The target was an acylphosphatase from Bacteroidota.

Target sequence: MPTIHLLIKGIVQGVYYRASAKEQADRLHLTGWVRNTPEGYVEITATGEAAALDKFIAWCRQGPSRAIVSEVESRPLPETRFEDFAIRRG

Starting nanobody, numbered sequentially along the chain: EVQLVESGGGLVQPGRSLTLSCAASGFTDDIFPAGWYRQAPGKQRELVAAIYLGNKFYADSVKGRFTISRDNAKNSIYLQMNSLRPEDTALYYCARKDVPGGLIYAVWGQGTQVTVSS

Computed backbone of the complex, before any changes:
Amino acid sequence: MPTIHLLIKGIVQGVYYRASAKEQADRLHLTGWVRNTPEGYVEITATGEAAALDKFIAWCRQGPSRAIVSEVESRPLPETRFEDFAIRRG
Amino acid sequence: EVQLVESGGGLVQPGRSLTLSCAASGFTDDIFPAGWYRQAPGKQRELVAAIYLGNKFYADSVKGRFTISRDNAKNSIYLQMNSLRPEDTALYYCARKDVPGGLIYAVWGQGTQVTVSS
């Protein structure tokens, strides 16, 4: 199953983005993690079916209601397996 | 009726400054993020700057030159544009979210033209 890296720019911290991303990832049966970066972005690694990843990226461009998403940078990573989708603090 | 009205656009020489204003009326009391977007001919609309509470975001192309601010008492947001370049030429829109009837969607202004040319 493919693994992708996402970098989310905009007003994306302090708006429940990480919690909302986990809810979406769990619904789409994705595994991986989400974290806030020191630069003020949200960073995600996600593994799952390609169609589910496409839906997840589309959601990431919208974000939760209080977010303003400017840009979602996506790139492929080597396949990596995770047990769940977790919020990381660091 | 929910309205956003932009003003402050115009024709200016490179290196000059402009201040855009966006006055809002009819919005609910809830504080939602607001932003300035721009669209040049033949290009897609892009986010230039956004503000939510104390948090600000700027596109890389304008960082250090543009400043967004918000005056909640006047229900207005502003974009101070310094060191203008020809590449900043665009129709500038302000946008805010609102919750009429409990649904959230974006409200847009009509836009104000900024032209940077010799």

All structures and binding outcomes here were predictions, with no measurements behind them.

Trial 1. The F32A/A50G/K56R variant was dropped, as it was predicted to bind worse than its parent, the starting design. Binder Phe32 had rested against target Arg66, Ala50 against target Ile11 and Ile68, and Lys56 had only grazed target Ile11. The variant could not be placed with confidence. Trimming two nonpolar side chains plausibly cost buried surface, though no substitution was tested alone.

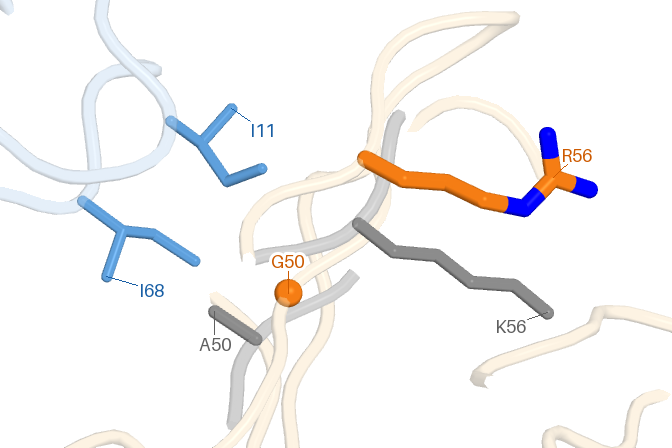
A50G and K56R are shown with target Ile11 and Ile68, with old side chains gray, new ones orange and target residues blue. Here and below, any dashes link polar atoms that lie close in one sampled model; only those that persist from model to model count as bonds in the text.

Trial 2. The A50F/Y52Q/N55Y variant was predicted to bind far less avidly than the parent. In the binder's CDR2, Tyr52 had covered target Ile11, Val15 and Arg66, while Asn55 had skimmed target Ile11 and Gln13. No reliable complex emerged. A phenyl ring may have been too large for the place where Ala50 met the two target isoleucines, and glutamine offered less nonpolar surface than tyrosine.

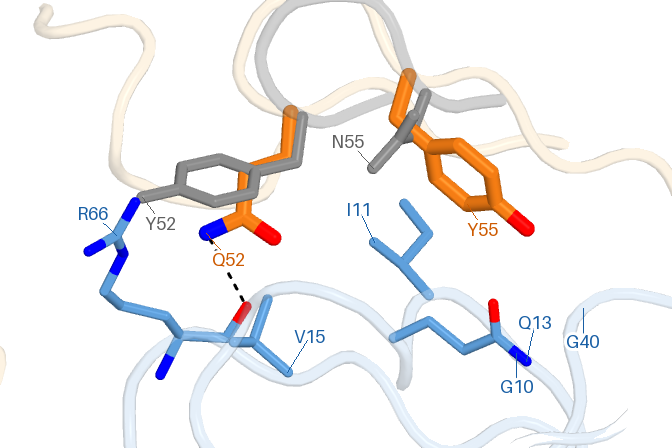
Y52Q and N55Y are shown near target Ile11, Gln13, Val15 and Arg66.

Trial 3. With A34M/Y52L, binding was expected to be far poorer. Binder Ala34, which had just reached target Ile68, became much longer, while the ring lying against target Ile11, Val15 and Arg66 gave way to a smaller aliphatic group. The variant's placement was uncertain, and the contacts did not show whether one substitution or the pairing was responsible.

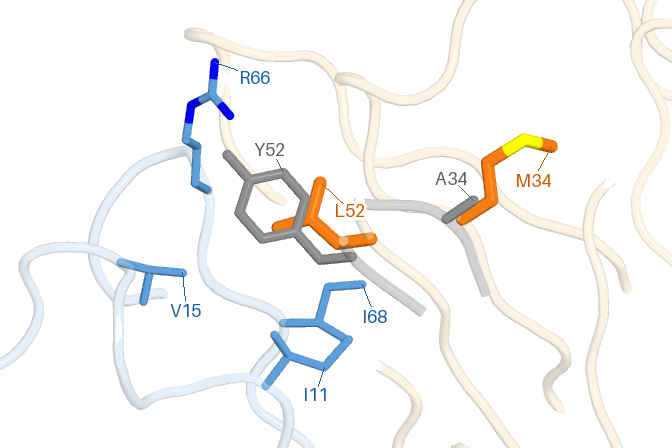
Y52L and A34M appear with target Ile11, Val15, Arg66 and Ile68.

Trial 4. The F32K/F57N variant was discarded, with far worse predicted binding. Binder Phe57 had lain across target strand residues Lys9, Gly10, Ile11 and Ser70. Glycine leaves backbone exposed for a flat ring to cover, which asparagine would do poorly. Binder Lys32 also brought a positive charge to a position that had touched target Arg66. Either could explain why no convincing binding mode was found.

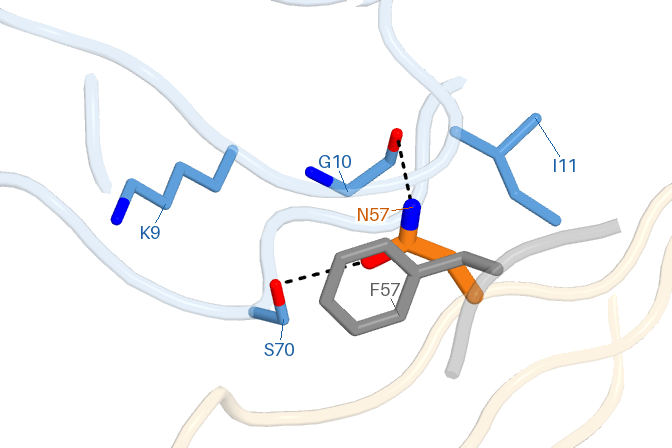
F57N is shown with target Lys9, Gly10, Ile11 and Ser70.

Trial 5. The F57Y/K97F variant was expected to bind much less avidly than the parent. Lys97, in the binder's CDR3, had hydrogen-bonded to the backbone of target Ser65 and Ala67. An ammonium group suits the carbonyl oxygens of a loop, and a phenyl ring cannot replace those bonds. This looked more disruptive than adding a hydroxyl to binder Phe57, but the complex was too uncertain to tell.

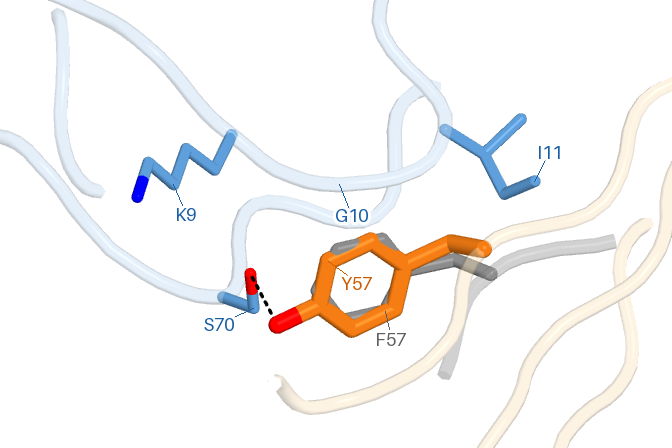
F57Y appears beside target Lys9, Gly10, Ile11 and Ser70.

Trial 6. When I31G/Y52L/L53D was made, predicted binding was better, and the variant became the parent. Binder Leu53 had made no steady contact, whereas Asp53 formed a salt bridge with target Arg66. Binder Gly31 kept the hydrogen bond to that arginine, which used the binder's backbone and needed no side chain. Leu52 held on to target Ile11 and Arg66 but not Val15, and binder Phe32 now leaned on target Ser65. The new charge pair was a likely source of the gain, perhaps helped by the smaller neighbor at position 52.

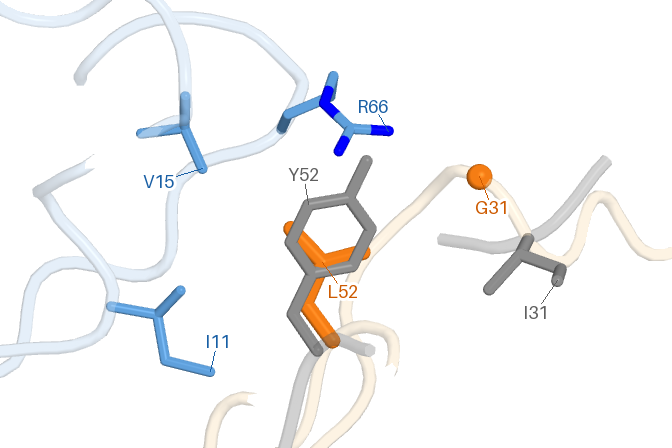
Y52L and I31G are shown with target Ile11, Val15 and Arg66.

Trial 7. The P33F/I51W variant was dropped, with computed binding far worse than the new parent's. Binder Pro33 had nestled against target Arg66 and Ile68, while Ile51 had hardly reached target Ile11. No dependable arrangement was found. Two bulky aromatics may have crowded the site, and removing proline may have changed the shape of CDR1.

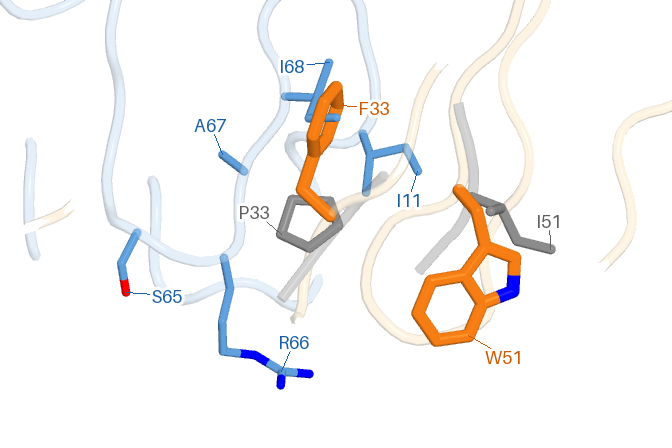
P33F and I51W are laid onto the parent's pose, near target Ile11, Arg66 and Ile68.

Trial 8. The I51Y/L52R/F57L variant was predicted to bind far less avidly than the parent. Binder Leu52 had touched target Ile11 and Arg66, so arginine there would face both a hydrophobic group and a like charge. Binder position 57 also lost the ring that had covered target Lys9, Gly10 and Ser70. Both explanations remained inferences, since the variant had no clear placement.

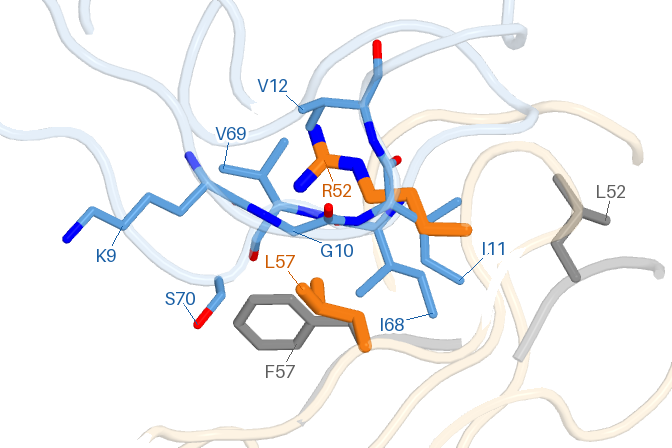
L52R and F57L are overlaid on the parent's pose, with target Lys9, Gly10, Ile11 and Ser70.

Trial 9. With D53H/F57E, modelled binding was far poorer. Histidine, being mostly neutral, was a weak substitute for the binder aspartate paired with target Arg66. Glutamate put a charge where binder Phe57 had covered the target strands, and nearby target Lys9 apparently did not compensate. The new contacts could not be assigned reliably.

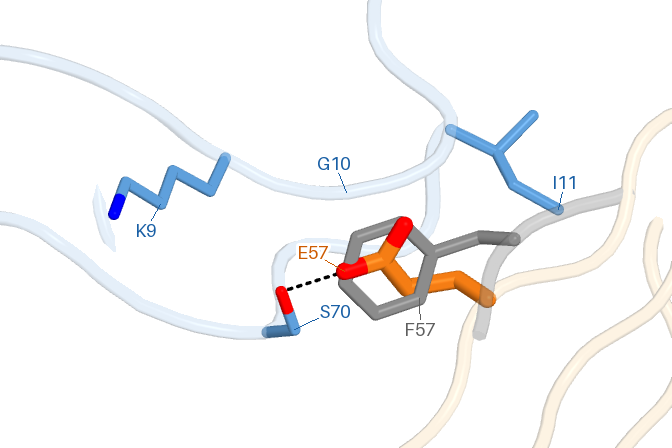
F57E is drawn with target Lys9, Gly10, Ile11 and Ser70.

Trial 10. The N55V/K97M variant was rejected, being predicted to bind far worse. In this parent, binder Lys97 donated hydrogen bonds to the backbone of target Gln62, Pro64 and Ala67 and lay against Ser65, whereas binder Asn55 was peripheral. The variant gave no trustworthy complex. Methionine has similar reach to lysine but no donor group, suggesting that the charged tip mattered.

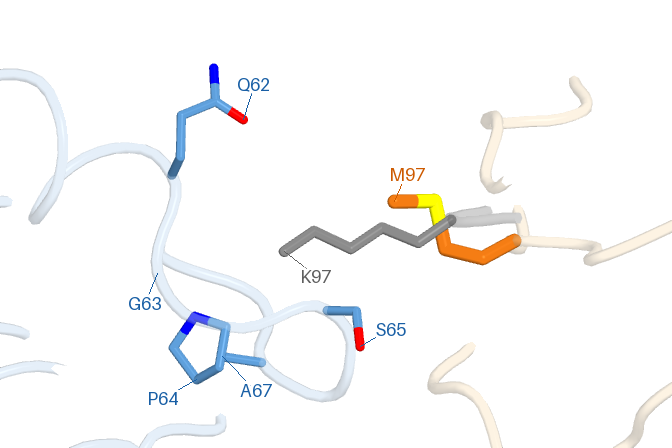
K97M is shown with target Gln62, Gly63, Pro64, Ser65 and Ala67.

Trial 11. The P33F/L52E/I104S variant was expected to bind much less avidly than the parent. It again replaced the binder proline beside target Arg66 and Ile68, and put a carboxylate where Leu52 had met target Ile11 and Arg66. Binder Ile104 had only brushed target Ser65, so the first two substitutions seemed likelier causes, although the variant's orientation was unresolved.

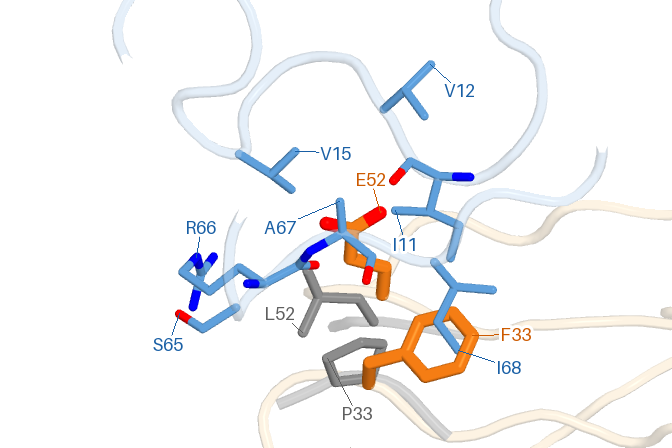
P33F and L52E are superimposed on the parent's pose, near target Ile11, Val15, Arg66 and Ile68.

Trial 12. When G31M/L52I/D53G was made, predicted binding was far poorer. Glycine removed the binder carboxylate that had paired with target Arg66. Methionine at binder position 31 and a beta-branched residue at 52 may also have disturbed the hydrogen bond and packing to that same arginine. No well-defined complex was available to separate these effects.

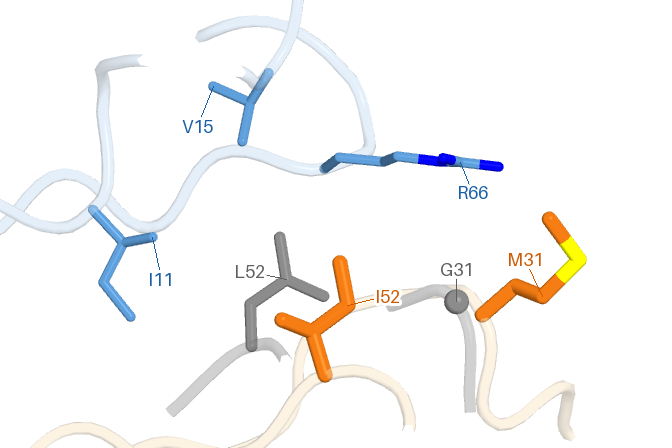
L52I and G31M appear with target Ile11, Val15 and Arg66.

Trial 13. The F32H/I104V variant brought no clear gain or loss in predicted binding, and the parent stayed. Binder His32 lost the contact that phenylalanine had made with target Ser65, while Val104 settled against that serine, which isoleucine had only grazed. The two small shifts may have offset each other.

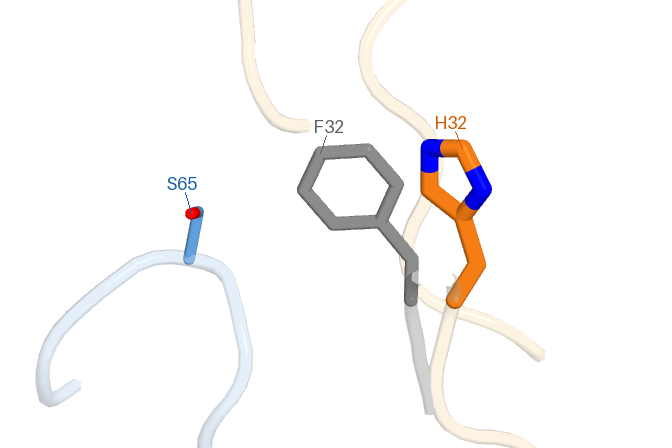
F32H is shown beside target Ser65.

Trial 14. The G54D/A106L variant was predicted to bind more avidly than the parent and replaced it. Neither binder position made steady contact with the target before or after. However, binder Asn55 now pressed against target Ile11 and hydrogen-bonded to the backbone of target Gln13. Replacing the neighboring flexible glycine may have adjusted CDR2, though a contribution from Leu106 could not be excluded.

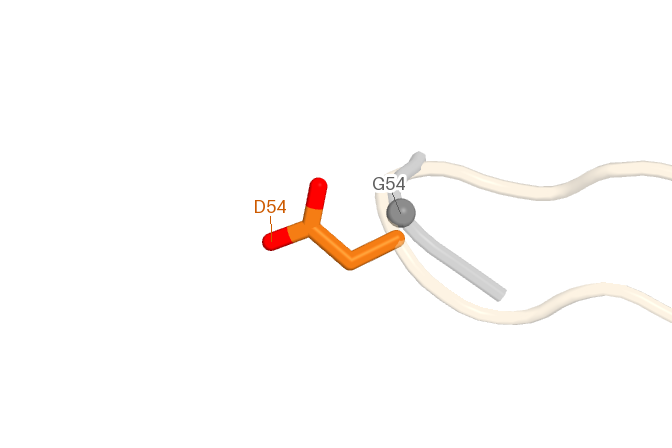
G54D is shown with no target residue close enough to be drawn.

Trial 15. With P33F/F57Y/I104H, binding was expected to be far poorer. All three binder positions had been in contact: Pro33 with target Arg66 and Ile68, Phe57 with the target strands, and Ile104 with target Ser65. Like the earlier P33F variants, this one could not be positioned securely. That cast suspicion on the ring at 33, although F57Y had also appeared in a large loss.

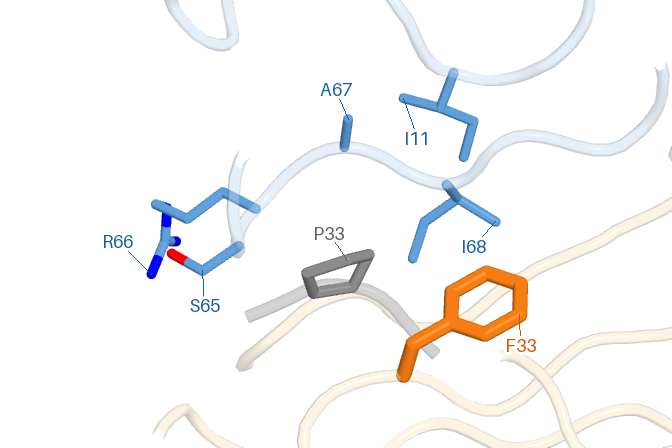
P33F is drawn with target Ile11, Ser65, Arg66, Ala67 and Ile68.

Trial 16. The F32Y/N55M variant was a keeper, predicted to bind better, and became the parent. Binder Tyr32 preserved the contact with target Ser65. Met55 stayed against target Ile11 but gave up the hydrogen bond to target Gln13. Contacts from binder Leu47 to target Ile68 and binder Phe57 to target Ile11 also disappeared. Methionine may have suited the nonpolar isoleucine better than asparagine, but the contacts alone did not explain the gain.

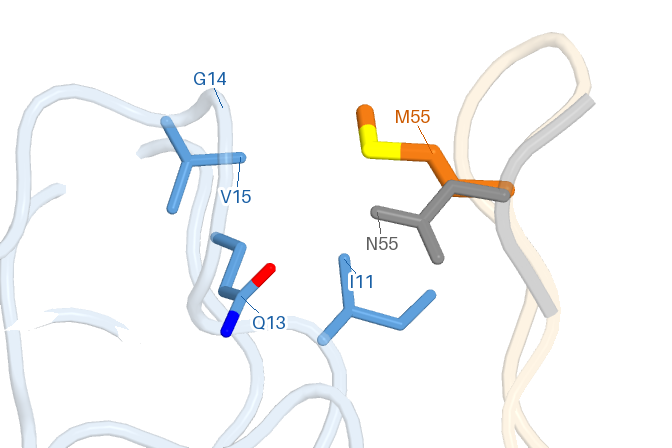
N55M appears with target Ile11, Gln13, Gly14 and Val15.

Trial 17. The G31Y/Y32A/A50N variant was computed to bind far less avidly than the parent. It added bulk where the binder backbone bonded to target Arg66, removed the ring against target Ser65, and put a polar amide where Ala50 had met target Ile11 and Ile68. No credible binding mode emerged, and any of the three could have contributed.

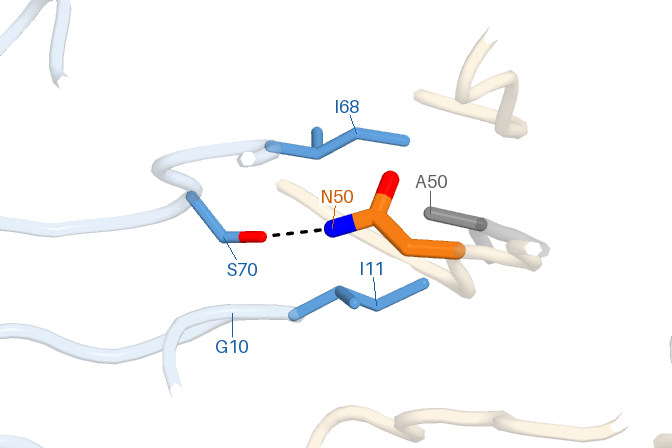
A50N is shown with target Gly10, Ile11, Ile68 and Ser70.

Trial 18. When D30T/L52Y/I104V was made, predicted binding was far poorer. Binder Tyr52 regained target Val15 and binder Tyr32 reached target Arg66, but the salt bridge from binder Asp53 to that arginine was lost. Binder position 30 still made no steady contact, and Val104 remained against target Ser65. The larger ring at 52 probably disrupted the charge pair, which seemed worth more than the added packing.

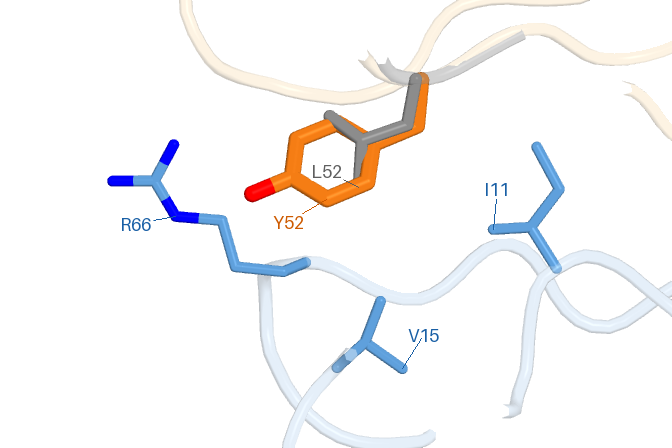
L52Y is drawn beside target Ile11, Val15 and Arg66.

Trial 19. The A34M/L52N variant was dropped for worse predicted binding. Binder Met34, like alanine, scarcely reached target Ile68. Asn52 stayed against target Ile11 and traded packing on target Arg66 for a hydrogen bond to its backbone. Binder Tyr32, Lys97 and Ile104 gained contacts with target Arg66, Ser65 and Gln62, respectively. Yet binder Asp53 again lost its salt bridge, which apparently outweighed these additions.

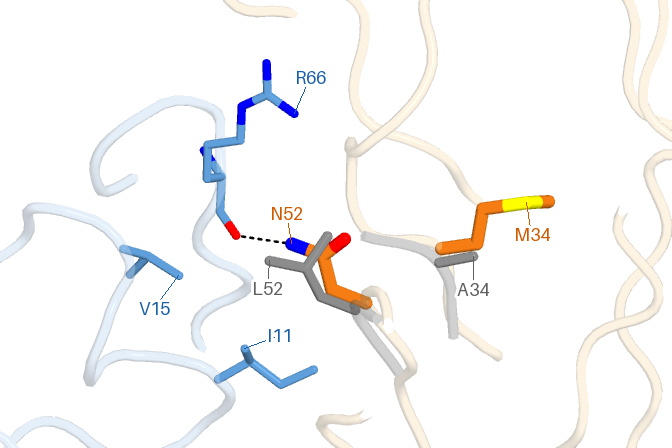
L52N and A34M are shown with target Ile11, Val15 and Arg66.

The best design came from trial 16 and carried I31G/F32Y/Y52L/L53D/G54D/N55M/A106L. It was predicted to bind far better than the starting nanobody, and its interface was modelled with confidence.

Final sequence: EVQLVESGGGLVQPGRSLTLSCAASGFTDDGYPAGWYRQAPGKQRELVAAILDDMKFYADSVKGRFTISRDNAKNSIYLQMNSLRPEDTALYYCARKDVPGGLIYLVWGQGTQVTVSS

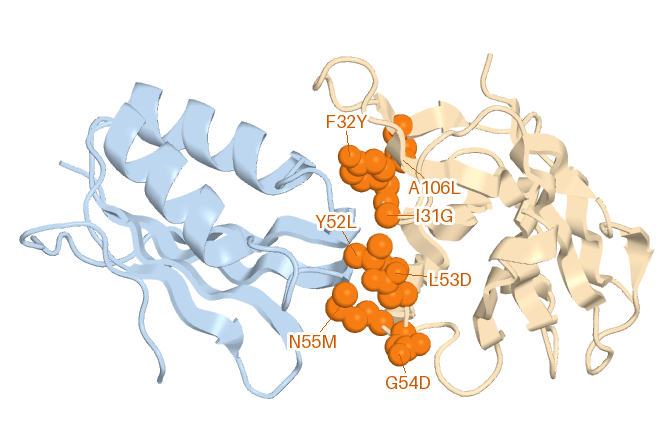
The whole final complex is shown with the target pale blue, the binder pale orange and side chains that differ from the start as orange spheres.

The predictions favored a binder that surrounded target Arg66, with aspartate at 53 for a salt bridge, leucine at 52 and proline at 33 for packing, and a backbone hydrogen bond from glycine at 31. They also favored lysine at 97, bonded to the backbone of target Gln62, Pro64 and Ala67. The target strands suited nonpolar binder residues: small Ala50 against target Ile11 and Ile68, Met55 against target Ile11, Phe57 over target Gly10 and Ser70, and Leu47 beside that serine. Binder Tyr32 and Ile104 flanked target Ser65 at positions that tolerated some change, while Asp54 and Leu106 helped as a pair without steady contact.

The predictions disfavored variants with an aromatic ring at binder position 33, a larger residue at 50, a charge at 52, or any of the tested replacements for Phe57 or Lys97, although each came with other substitutions. Extra contacts did not improve predicted binding when the salt bridge to target Arg66 was lost.